# Side-chain replacements in a nanobody designed against a DUF2249 protein

The target was a DUF2249 domain-containing protein from Pseudomonadota, possibly represented by a single domain. The site comprised helical surface and neighbouring loops. All structures and binding effects described here came from computation, not experiment.

Target sequence: MSQERVLDVRGLEPPEPLERVLDAVATLQPGERVRMIHHREPCLLYPLLSKRGFNHLAEAKSEDHHEILIWRKGDAAAAPYGLQE

Starting nanobody: QVQLQESGGGLVQPGGSLRLSCIASGRTSSILVLGWFRQVPGKERTFVSGINTENGITYYVNSVKGRFTISRDRAKNTVYLQMNSLKPEDTAVYYCAALTDLPIRFYWGQGTQVTVSS

Predicted structure:
């Protein structure tokens, strides 16, 4: 059963959004994921996530509203919409 | 400490091309991403393109996909941004940027002006 933690970092200046997301994902438990809300797609986050063993799925809701789902590689229960690793 | 030096800006007509270069020096082994941001006066710097120095994966903001190409010369610690099909909305100061890991830090060049105008 997946659990989702919402992290809204809109309005924060770099590098604070990166730091907050990395802190949140470091404590992810089996079956959990983070939903990050940002006003821009945070492309620089993705190499940092990959290096630390996390998957992501970017959902552009509008030009100023992006949601990024983040979960541990190999955690099929945490993957959105039943995605399998 | 990382130092970044850009070059290649200028004035071009819409539809034209420019190639930006950035040389990185200093403690370059800590750089995870090397790339480009741009800034229009009165607005924040925004991401344009970057390359992961460990695996070569490239990233682009949607508004430049298909028009801009980032590449890297590993031996020279240089990143290039080939900008084709330029539009007036691409007018900005372009900054070379480096993101390090452990610790996470941004380093910036001095900026180079790109102006797209008829």
């Amino acid at each position: 059963m997946s659990q989702e933690r919402v992290l809204d970092v809109r309005g924060l200046e770099p590098p604070e959004p990166l730091e907050r997301v990395l802190d949140a994902v470091a404590t992810l438990q089996p079956g959990e994921r983070v939903r990050m809300i940002h006003h821009r797609e945070p492309c620089l986050l993705y190499p940092l996530l990959s290096k630390r063993g996390f998957n992501h799925l970017a959902e552009a809701k509008s030009e100023d509203h992006h949601e990024i789902l983040i979960w541990r590689k190999g955690d099929a229960a945490a993957a959105p919409y039943g995605l399998q690793e | 400490q990382v130092q970044l030096q850009e070059s290649g800006g200028g004035l071009v007509q819409p539809g034209g091309s420019l190639r930006l270069s950035c040389i990185a020096s200093g403690r370059t082994s800590s750089i995870l991403v090397l790339g480009w941001f741009r800034q229009v006066p009165g607005k924040e710097r925004t991401f344009v393109s970057g390359i992961n120095t460990e695996n070569g994966i490239t990233y682009y903001v949607n508004s430049v996909k298909g028009r801009f190409t980032i590449s890297r010369d590993r031996a020279k610690n240089t990143v290039y941004l080939q900008m084709n099909s330029l539009k007036p909305e691409d007018t900005a100061v372009y900054y070379c940027a480096a993101l390090t890991d452990l610790p996470i830090r941004f380093y910036w060049g001095q900026g180079t002006q790109v102006t797209v105008s008829s």

Numbering ran sequentially along each chain, not by an antibody scheme. The starting binder covered target Leu44, Pro47 and Leu48, flanked by salt bridges to target Arg40, Lys51 and Arg52. Each mutant was made from, and compared with, the best design so far, termed the incumbent.

## L32R and Y59R

L32R in CDR1 with Y59R in CDR2 weakened predicted binding. Binder Leu32 had rested against target Pro47 and Leu48, and binder Tyr59 against target Tyr46 and Pro47. The mutant could not be placed reliably, perhaps because charged groups suited this nonpolar surface poorly.

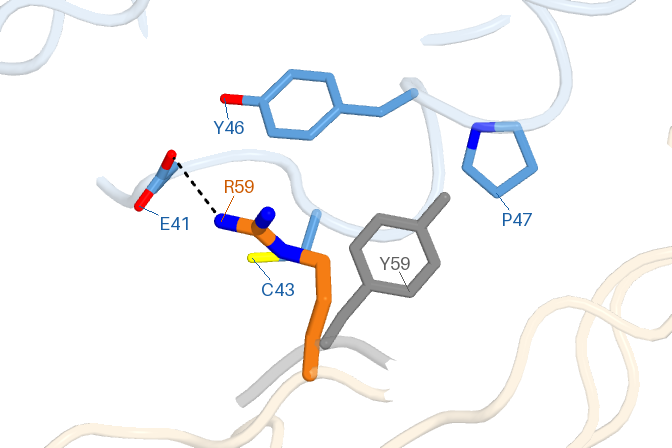
Y59R near target Cys43, Tyr46 and Pro47, with the old side chain gray, the new one orange and target residues blue. These views use one predicted model apiece and draw its polar contacts as dashes; some don't hold up in repeat predictions, and the text doesn't count them.

## T28I and Y59L

T28I in CDR1 with Y59L raised predicted affinity, and this mutant became the incumbent. Binder position 28 made no persistent contact before or after. Binder Leu59 kept target Pro47 but lost Tyr46, so additional packing did not explain the gain.

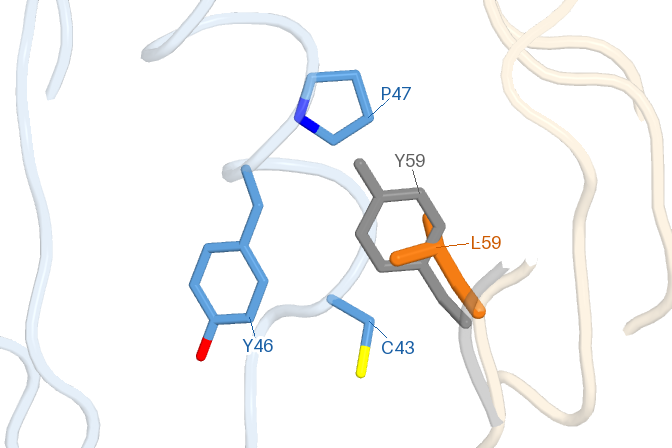
Y59L beside target Cys43, Tyr46 and Pro47.

## D101W and I104Y

With D101W and I104Y in CDR3, predicted binding was much weaker, and no dependable pose emerged. Binder Asp101 had formed salt bridges with target Lys51 and Arg52, which tryptophan cannot do. Binder Ile104 had grazed target Pro15, Leu18, Glu19, Leu22 and Leu48, where tyrosine may have been too bulky.

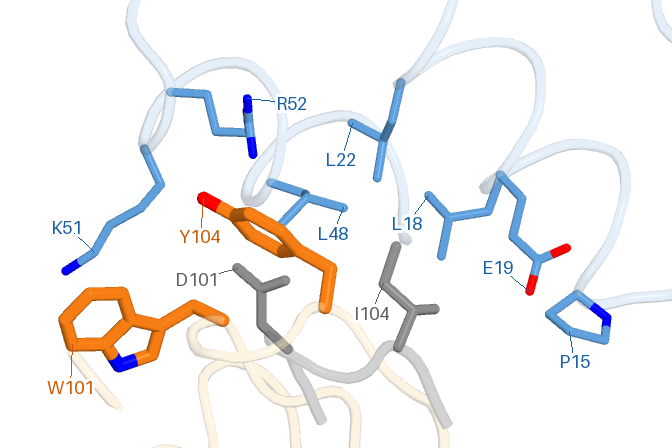
D101W and I104Y with target Leu18, Leu22, Leu48, Lys51 and Arg52.

## N52Y and L59W

The modelled interface deteriorated sharply with N52Y and L59W in CDR2. Binder Asn52 had brushed target Pro47, while binder Leu59 lay against it. Two large rings might have crowded that proline, although the uncertain pose left this unresolved.

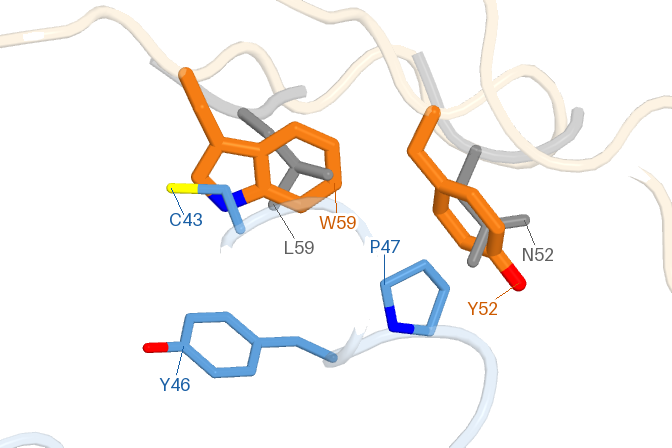
N52Y and L59W around target Tyr46 and Pro47.

## L99F and L102F

L99F and L102F in CDR3 left predicted affinity essentially unchanged, and the incumbent stayed. Binder Phe99 added target Leu18 to its contacts with Leu44 and Leu48, and binder Phe102 pressed more closely on target Arg52. Binder Phe106 meanwhile lost target Leu18, suggesting that packing was partly just redistributed.

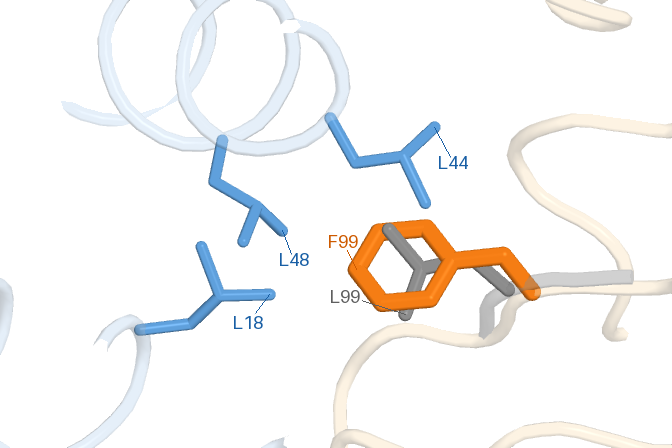
L99F among target Leu18, Leu44 and Leu48.

## D101G and F106W

Predicted affinity was lower with D101G and F106W in CDR3. Binder Gly101 offered a backbone hydrogen bond to target Arg52 in place of the salt bridges. Binder Trp106 retained target Leu44 but lost Pro15 and Leu18. Framework Glu44 also lost its hydrogen bond to target His39 and its salt bridge to Arg40, so both polar flanks suffered.

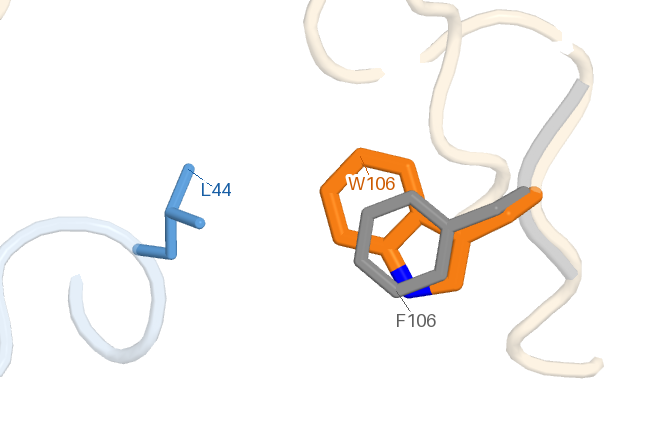
F106W at target Leu44, with the old binder laid onto the new pose.

## I104K and F106Y

I104K with F106Y greatly weakened predicted binding and left the pose uncertain. Binder Ile104 and Phe106 had both faced target Pro15 and Leu18. Placing a charge and a hydroxyl on this largely nonpolar patch plausibly cost hydration without adequate compensation.

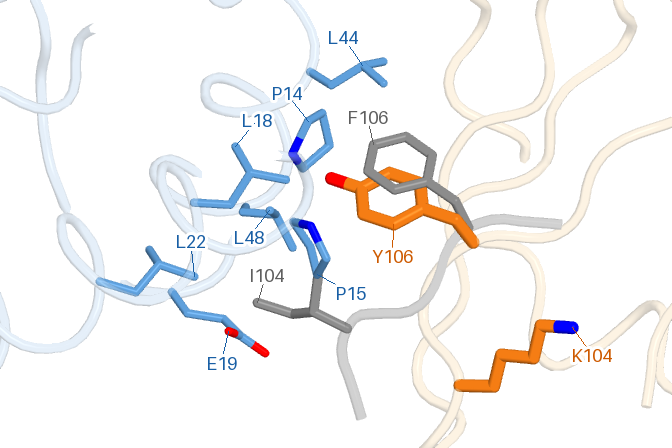
I104K and F106Y near target Pro15, Leu18 and Leu44, with the mutant laid onto the earlier design's pose.

## L102Q and F106L

The modelled interface improved with L102Q and F106L, which were carried forward. Binder Gln102, like the leucine before it, only skimmed target Arg52. Binder Leu106 kept target Leu44 while giving up Pro15 and Leu18, and binder Ile104 settled onto Pro15. The smaller side chain may have made room for its neighbour.

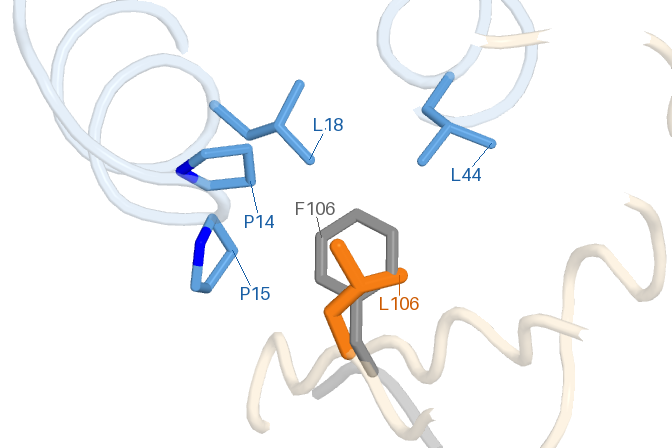
F106L beside target Pro15, Leu18 and Leu44.

## L99F and L106A

L99F with L106A gave far lower predicted affinity. Binder Phe99 exchanged target Leu18 and Leu48 for Pro14 and Pro15, while binder Ala106 touched Pro15 instead of Leu44. Because L99F had been tolerated with different neighbours, alanine may have been too small to preserve the packing.

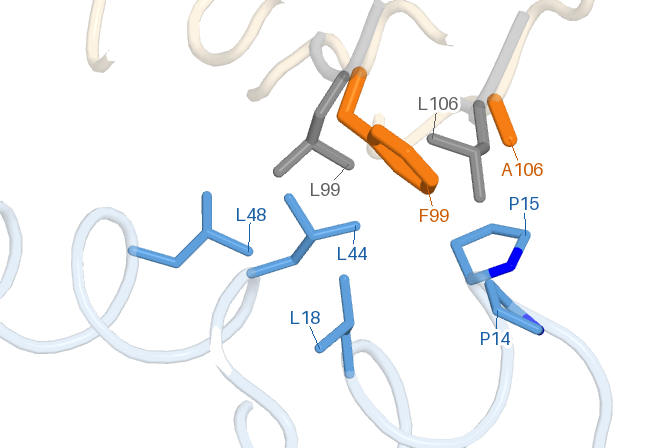
L99F and L106A with target Pro14, Pro15, Leu18, Leu44 and Leu48.

## L32E and L106F

Predicted binding was far weaker with L32E and L106F. Binder Glu32 gained salt bridges to target Lys51 and Arg52, and binder Phe106 regained target Pro15 and Leu18. However, binder positions 32 and 33 both lost target Pro47, and binder Ile104 lost Pro15. The new ion pairs apparently could not offset the disturbed nonpolar packing.

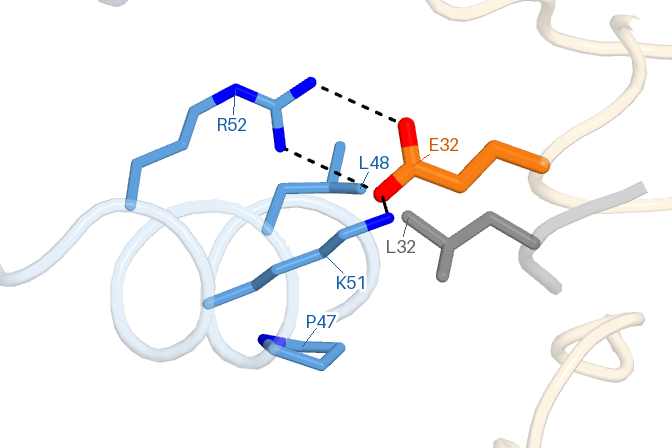
L32E near target Pro47, Leu48, Lys51 and Arg52.

## L32F and L59F

L32F with L59F strengthened predicted binding and supplied the next incumbent. Binder Phe32 kept target Pro47 and Leu48 and extended to Lys51, while binder Phe59 remained on Pro47. Binder Ile104 also gained target Leu48. Phenyl rings can lie favorably against proline and the hydrocarbon stem of lysine, which may account for the gain.

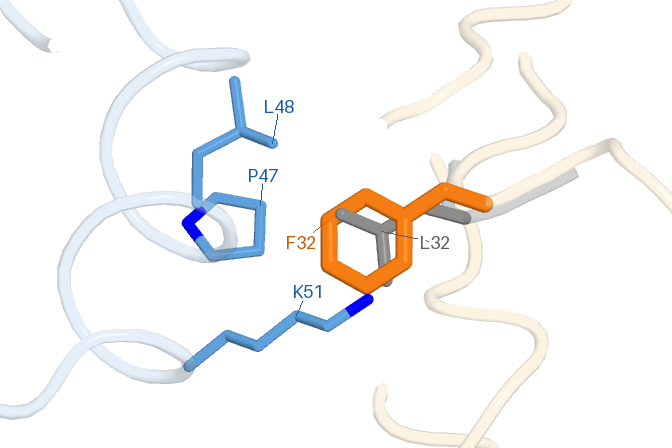
L32F against target Pro47, Leu48 and Lys51.

## F32L and R105K

F32L with R105K in CDR3 lowered predicted affinity. Binder Leu32 no longer reached target Lys51, binder Ile104 lost target Leu48, and framework Phe47 lost target Leu44. Since neither residue at binder position 105 steadily engaged the target, removing the ring was the likelier cause.

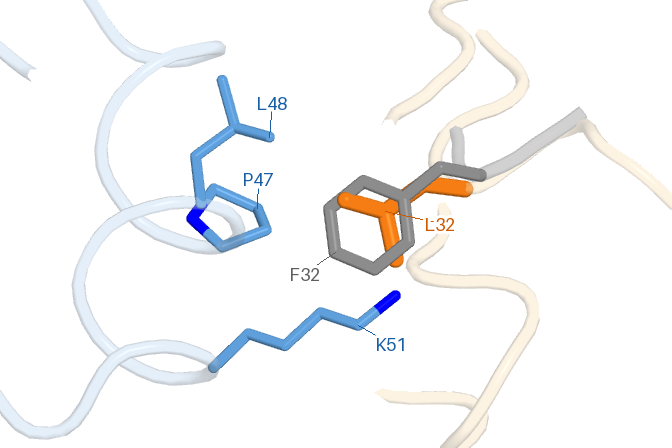
F32L beside target Pro47, Leu48 and Lys51.

## F59Y and L106F

The modelled interface deteriorated with F59Y and L106F. Binder Tyr59 still met target Pro47, and binder Phe106 covered target Pro14, Pro15, Leu18 and Leu44, whereas leucine had made only glancing contact. Yet binder Leu99 and Ile104 both lost target Leu48, suggesting that bulk at 106 displaced useful neighbours.

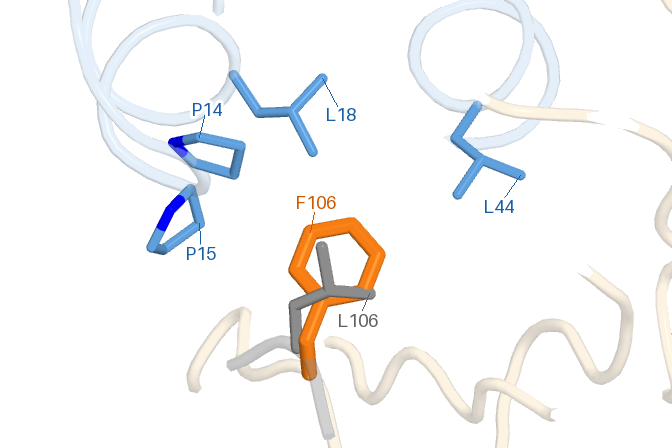
L106F among target Pro14, Pro15, Leu18 and Leu44.

## V33N and E54Y

V33N in CDR1 with E54Y in CDR2 sharply reduced predicted affinity, leaving no trustworthy pose. Binder Val33 had contacted target Leu44, and binder Glu54 had paired with target Lys51. The replacements removed a nonpolar side chain and a complementary charge together, and either loss could have mattered.

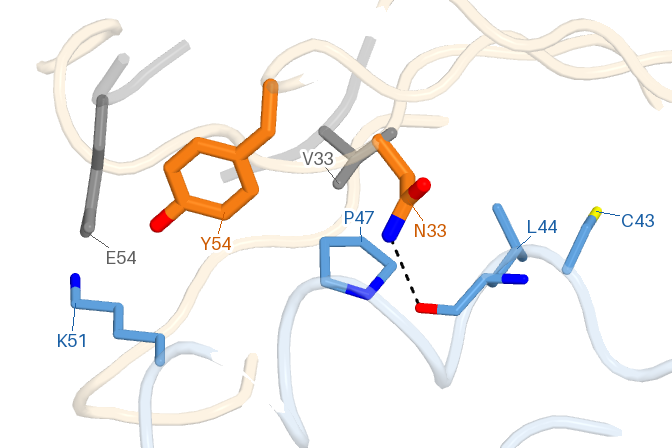
V33N and E54Y near target Leu44, Pro47 and Lys51.

## F32Y and R105Y

With F32Y and R105Y, predicted binding was much weaker. Binder Tyr32 preserved the phenylalanine's contacts and added a hydrogen bond to the backbone of target Pro47, while binder position 105 stayed unengaged. Framework contacts shifted around target Arg40, but nothing clearly explained so large a loss.

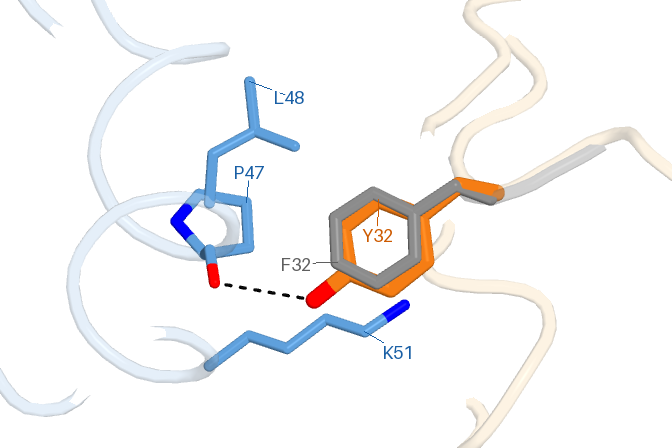
F32Y against target Pro47, Leu48 and Lys51.

## N52R and I104R

N52R with I104R caused a large drop in predicted affinity and changed the pose. Binder position 52 lost its light contact with target Pro47. Binder position 104 abandoned target Pro15, Leu18, Glu19, Leu22 and Leu48, merely brushing Ala58 and Glu85. The original, mostly nonpolar patch probably accommodated arginine poorly.

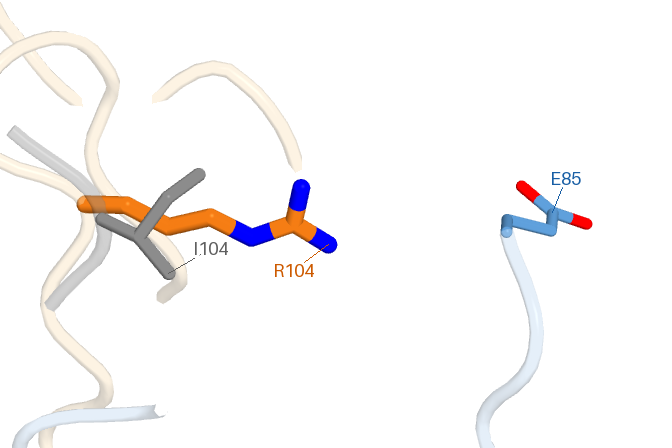
I104R near target Glu85, with the old binder laid onto the new pose.

## E54I and I104F

The modelled interface deteriorated severely with E54I and I104F, and placement became unreliable. Isoleucine at binder position 54 could not form the salt bridge to target Lys51. Phenylalanine kept binder position 104 nonpolar, but its ring may have fitted poorly between target Leu18, Leu22 and Leu48.

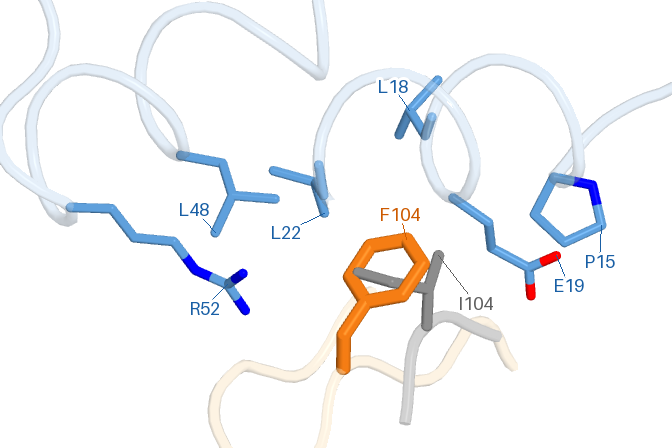
I104F with target Pro15, Leu18, Leu22 and Leu48.

## The final design and the target's preferences

The best design was the L32F and L59F mutant, differing from the start by T28I, L32F, Y59F, L102Q and F106L. Its predicted binding was far stronger than the starting design's, and its interface was modelled with confidence.

Final sequence: QVQLQESGGGLVQPGGSLRLSCIASGRISSIFVLGWFRQVPGKERTFVSGINTENGITFYVNSVKGRFTISRDRAKNTVYLQMNSLKPEDTAVYYCAALTDQPIRLYWGQGTQVTVSS

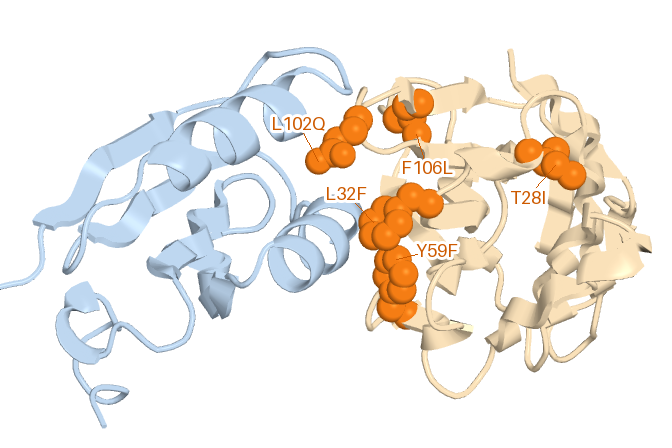
The final complex, with the target pale blue, the binder pale orange and side chains differing from the start as orange spheres.

The predictions favored a nonpolar centre, with binder Val33, Phe37, Phe47 and Leu99 covering target Leu44, and binder Phe32 and Phe59 on target Pro47. They favored mid-sized aliphatic side chains in CDR3: Ile104 against target Pro15, Leu18, Leu22 and Leu48, with Leu106 nearby. Acidic residues held the flanks, binder Glu44 pairing with target Arg40, binder Glu54 with target Lys51, and binder Asp101 with target Lys51 and Arg52.

Replacements always came in pairs, so individual preferences remained inferences. The predictions argued against charge or tyrosine at binder position 32, charged or aromatic residues at 104, large side chains at 52, rings or alanine at 106, and removal of the acids at 54 or 101. Added contacts at one position were a poor guide when its neighbours lost theirs.